The target was a VRR-NUC domain-containing protein.

Target sequence: MGRNVDREGPIQKACYKFLCTQYPRALIFSVPNELASKVGGGDYTPAGKIKRQRMIRNVQARAKELGMLPGMSDLCMLLDGIFYAFEVKAEGNKQQDNQNDVQAVTEANSGVYAVVRSIDDIKEVMKAHPAVIEHRGTIS

Starting minibinder sequence: MTKEEIKKDPNTKRFVEKYKLIKDHPNSKLMAGAAILQIAKDMMEDEGIDLEGEMTDESIDKFMERFKLMNEVFDELEAQ

Computed backbone of the complex, before any changes:
Amino acid sequence: MGRNVDREGPIQKACYKFLCTQYPRALIFSVPNELASKVGGGDYTPAGKIKRQRMIRNVQARAKELGMLPGMSDLCMLLDGIFYAFEVKAEGNKQQDNQNDVQAVTEANSGVYAVVRSIDDIKEVMKAHPAVIEHRGTIS
Amino acid sequence: MTKEEIKKDPNTKRFVEKYKLIKDHPNSKLMAGAAILQIAKDMMEDEGIDLEGEMTDESIDKFMERFKLMNEVFDELEAQ
Repeated sequence: MGRNVDREGPIQKACYKFLCTQYPRALIFSVPNELASKVGGGDYTPAGKIKRQRMIRNVQARAKELGMLPGMSDLCMLLDGIFYAFEVKAEGNKQQDNQNDVQAVTEANSGVYAVVRSIDDIKEVMKAHPAVIEHRGTIS
Repeated sequence: MTKEEIKKDPNTKRFVEKYKLIKDHPNSKLMAGAAILQIAKDMMEDEGIDLEGEMTDESIDKFMERFKLMNEVFDELEAQ
């Protein structure tokens, strides 16, 4: 796979590790938005294709039932009652239309939505939108 | 795999503990849905099954079994 389409993966992994280390009490996860495309390999028989498509539909249906939107942010955190949606982008990439919908829903529910390109961007977001009980003197 | 086995998984226990802290948040179900998917993925990877590569019919069945069981755990939490 081309290197220019995977620049966001390493950034996302670094941000995920940072959040997990800094906020061990938070629920943090990466959303595999590309799960359906990643499961496209394997058995090419008609039965194998049907089975994979059924899996994809079941996962997507449950996600929709629980309120997940198309283009759900790559990295999400729920910390002290505050929901954070971090959209990880490589430099120069821009927000897509369905990600604008995620932003609108997040902010309508008093959550924080931010485009981040590095750990430093996450730090700026957390400075601007601190958790309810977070004090700057309690984090080294 | 059984529901009792999945409830003993450390990732399931971490999810249950943290979900109780956020249950009343309007985005809690969204977080739970993503967490359920992440945990099912992690269980497959712990068994050495690469979800980023080629999936066999057997690996699909195993993933869907774990995904179903995690959804049942969540439904029980919601019923409390």

All structures and binding outcomes here were predicted by computer, not measured.

The first candidate made two mutations in the binder, I49V and E78M. Carrying them, it was predicted to attach to the target far more firmly. Loop residue I49 had no steady contact, whereas V49 rested against the target's M55; position 78 made no lasting contact either way. The pose also shifted: the binder's L21, K29 and L30 gained contacts with the target's L27, G67 and L69, respectively, while L30's backbone hydrogen bond to the target's L66 was among the losses. Neither mutation could be credited alone, and both were carried forward.

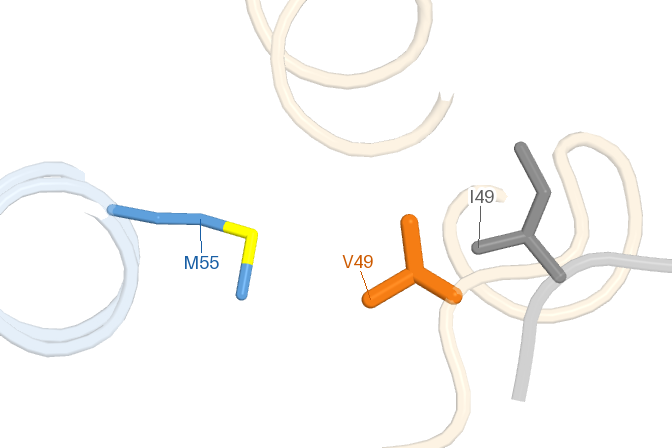
I49V beside the target's M55, with the old binder laid onto the new pose, the old side chain gray, the new one orange and the target blue. The close-ups each come from a single predicted structure, whose polar contacts are dashed; the text follows the consensus of the predictions, so the two can differ.

For the K29L and A35S variant, predicted binding deteriorated sharply. In the binder's third helix, K29 had touched the target's G67, and A35 its F29. No reliable pose emerged, but a polar serine may have suited the aromatic ring poorly.

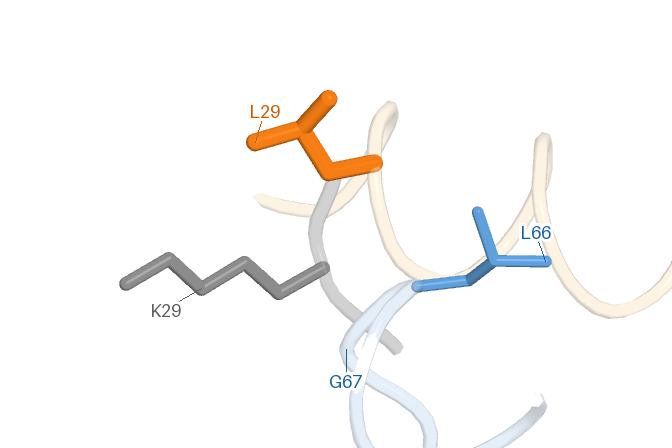
K29L near the target's L66 and G67.

Modelled binding under K41N and D61W was badly impaired. The binder's K41 had leaned on the target's P32, and D61 had formed a salt bridge with the target's K51. The new contacts were uncertain, though tryptophan could not have kept that charge pairing.

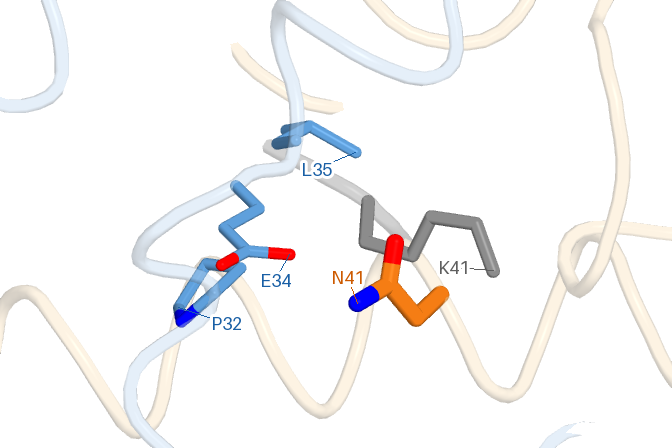
K41N with the target's P32, E34 and L35.

In the M31E and F74D variant, the computed bond with the target was much weaker than in the best design so far. The binder's M31 had nestled among the target's F29, L78 and F83, while F74 only grazed the target's R62 and L66. The candidate could not be placed with confidence; burying a charge in that oily patch was a plausible cause.

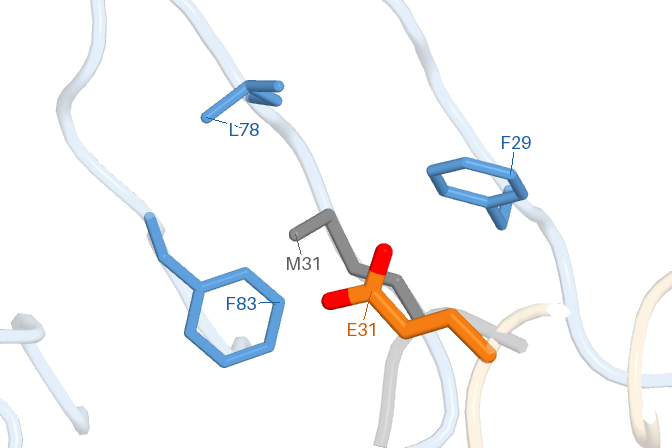
M31E, laid onto the earlier pose, among the target's F29, L78 and F83.

Carrying L37I and K41P, the binder was expected to hold on far less firmly. I37 kept the target's A63 and M68 but exchanged its L35 and A36 for V31, V59 and Q60. Position 41 moved from the target's P32 to its L35, which the binder's M44 and L51 no longer touched. Proline lacks the backbone hydrogen a helix relies on, so it may have distorted this stretch.

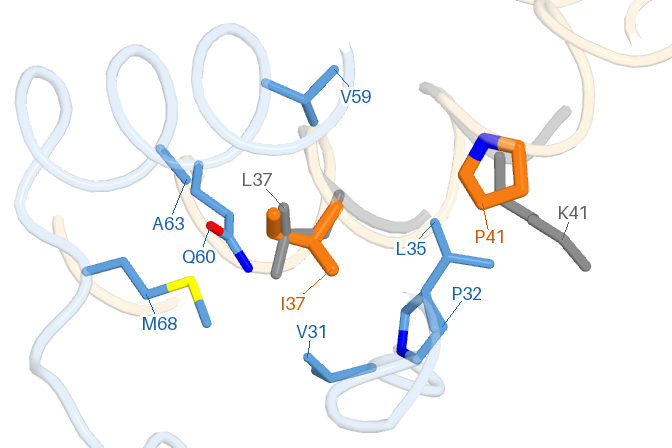
L37I and K41P with target residues including P32, L35, V59 and M68.

For the L37Y and D57R candidate, binding was predicted to fall steeply. No dependable pose was found. Tyrosine may have been too bulky for the space L37 filled, and arginine at binder position 57 would have brought a positive charge next to the target's K51.

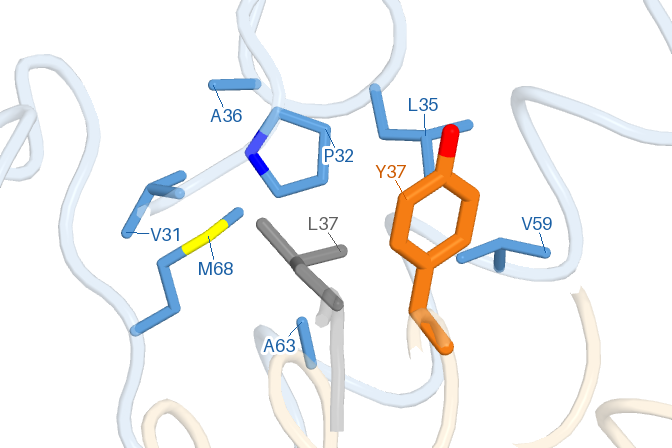
L37Y, laid onto the earlier pose, near the target's L35, A36, A63 and M68.

Under E52R and F74K, computed binding was severely impaired. The binder's E52 had sat near the target's E34, so reversing its charge might have eased a repulsion, while K74 could have introduced one with the target's R62. Without a trustworthy pose, the contacts did not settle the cause.

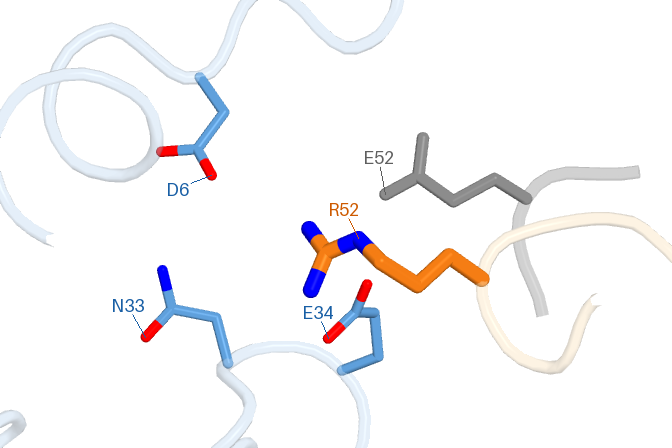
E52R, laid onto the earlier pose, with the target's D6, N33 and E34.

In the I22V and M31L variant, the predicted bond was weaker than in the best design so far. The binder's I22 had brushed the target's L27, F29 and L78, and valine brushed only L78. L31 still met the target's L78 and F83 but lost F29, suggesting that methionine's longer, flexible chain spanned the patch better.

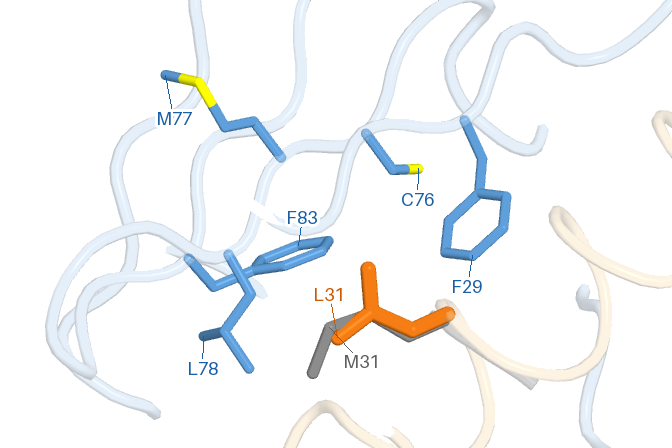
M31L with target residues including F29, L78 and F83.

With A34Y and K41W, the binder was modelled as attaching much less firmly. Its small A34 had lain against the target's F29, and K41 against the target's P32. Two large rings on one helix face may have crowded the interface, though the resulting pose was too uncertain to tell.

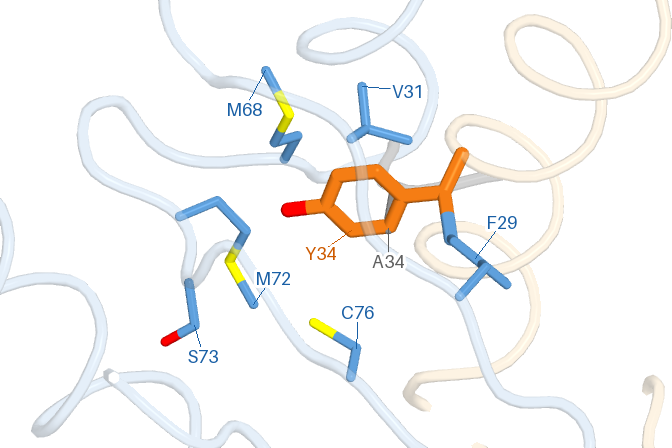
A34Y with target residues including F29, M68 and M72.

For the A34I and K41M variant, expected binding deteriorated greatly, and no clear pose formed. Both new side chains were hydrophobic, so oiliness alone seemed insufficient. Branched isoleucine may have fitted poorly where alanine had tucked against the target's F29.

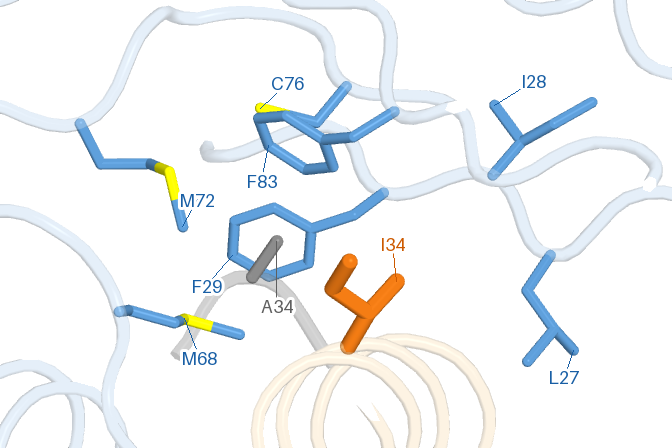
A34I near the target's F29, M68, M72 and F83.

Predicted binding under L37I and V49A was heavily impaired. I37 touched the target's P32 and V59 in place of leucine's partners, and the shorter A49 lost the target's M55. The binder's K29, A40 and M44 also lost contacts, although others appeared elsewhere. Both candidates containing L37I had now fared badly, hinting that leucine's shape mattered, but neither tested it alone.

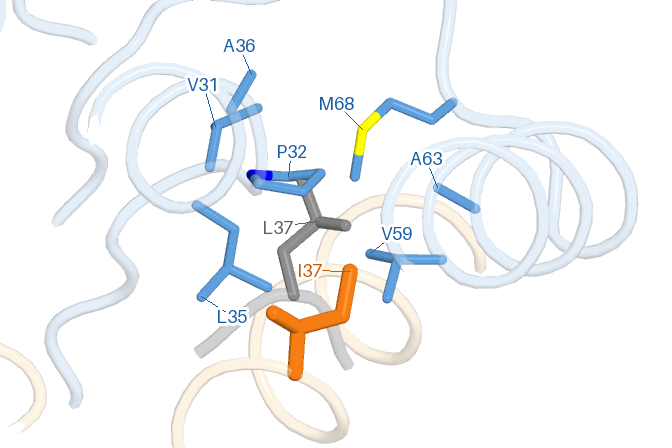
L37I with target residues including P32, L35, V59 and A63.

In the P26E and L30D variant, the modelled bond was far weaker than in the best design so far. Binder position 26 still touched the target's N109. D30 stayed against the target's L69 and M72 but lost F83, and holding a charge among those nonpolar side chains was probably costly.

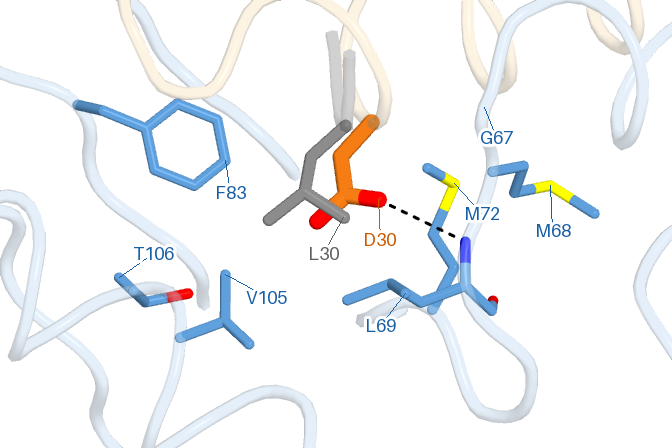
L30D with target residues including L69, M72 and F83.

Carrying K13I and A35L, the binder was predicted to attach more firmly. Position 13 had no steady target contact before or after, while the binder's new L35 met the target's F29, as alanine had. Leucine may have covered the ring more fully, but the unchanged contact partners did not show which mutation helped. Both joined I49V and E78M in the best design so far.

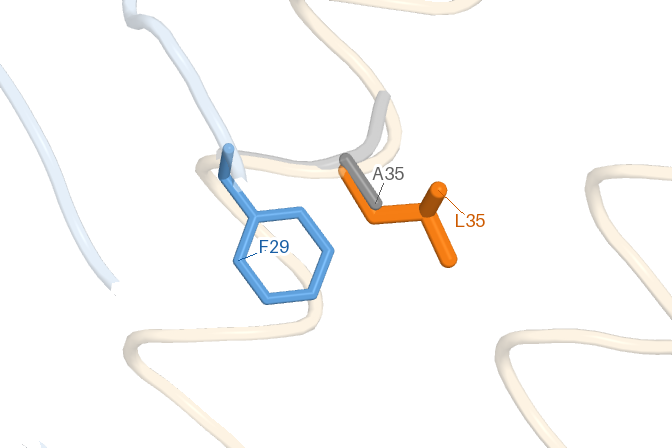
A35L beside the target's F29.

For the N27D and A34Y variant, computed binding dropped sharply. Binder position 27 left the target's F83 and hydrogen-bonded to its N109. Y34 reached the target's F29, V31, M68, M72, S73 and C76, with a hydrogen bond to the S73 backbone, while the binder's K29 lost the target's G67. The added contacts did not explain the drop; perhaps making room for tyrosine strained the surrounding fit.

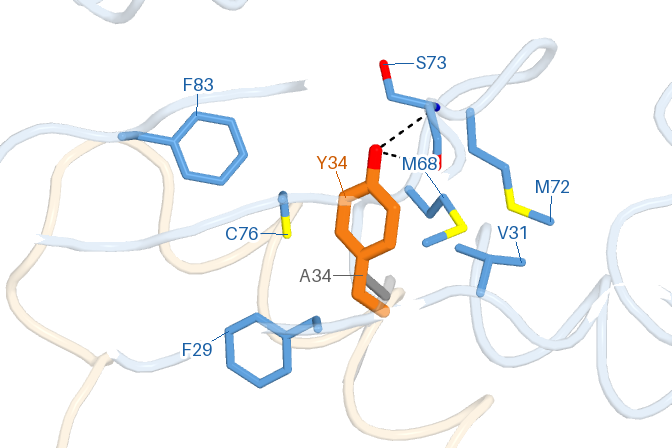
A34Y among target residues including F29, M72, S73 and C76.

Under K29L and M64P, predicted binding was greatly impaired, with no convincing pose. The binder's K29 had touched the target's G67, and M64 the target's M55 and N58. Proline may have disrupted the fourth helix, though K29L had also appeared in an earlier losing pair.

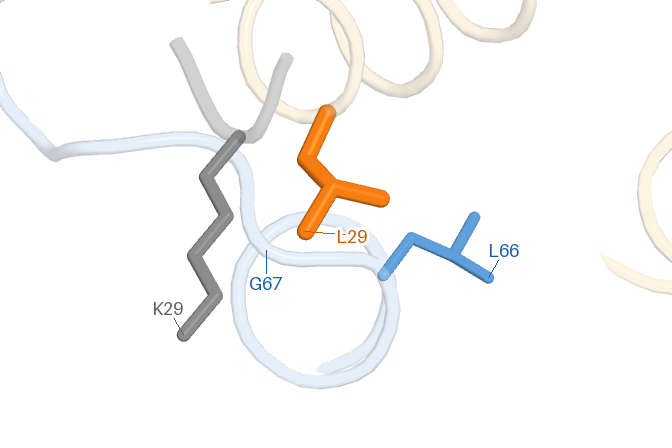
K29L beside the target's L66 and G67.

In the L21N and D57F variant, the expected bond was much weaker than in the best design so far. The binder's L21 had rested on the target's L27, and D57 on its K51. The new pose was unreliable, but losing a hydrophobic contact or a negative charge near lysine could each have hurt.

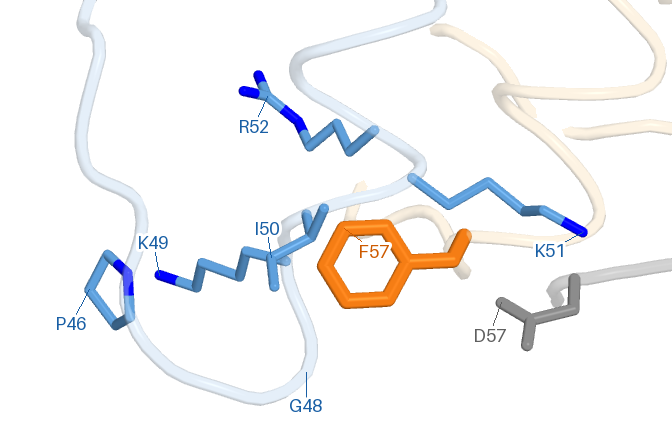
D57F, laid onto the earlier pose, near target residues including K49, K51 and R52.

The best design overall carried K13I, A35L, I49V and E78M. It had a confidently modelled interface and was predicted to bind far better than the start.

Final sequence: MTKEEIKKDPNTIRFVEKYKLIKDHPNSKLMAGALILQIAKDMMEDEGVDLEGEMTDESIDKFMERFKLMNEVFDELMAQ

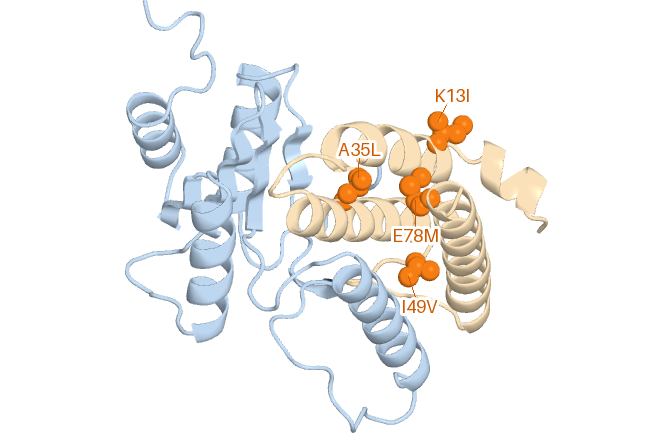
The final complex, with the target pale blue, the binder pale orange and side chains that differ from the start as orange spheres.

The predictions favored a binder with a closely fitted, hydrophobic third helix: L30 and M31 against the target's patch around F83, a small A34 and a larger L35 against the target's F29, and L37 against its A63 and M68. The binder's L21 covered the target's L27, K41 met its P32, and loop residue V49 reached its M55. Along the binder's fourth helix, nonpolar I60, F63, M64 and F67 lined the target's surface around M55 and V59, flanked by salt bridges from the binder's D61 and D75 to the target's K51 and R62.

Because mutations came in pairs, advice on any single position remains an inference. The predictions disfavored candidates with negative charges at binder positions 30 or 31, bulk at 34, isoleucine or tyrosine at 37, proline within the contacting helices, or loss of the acidic residues near the target's K51.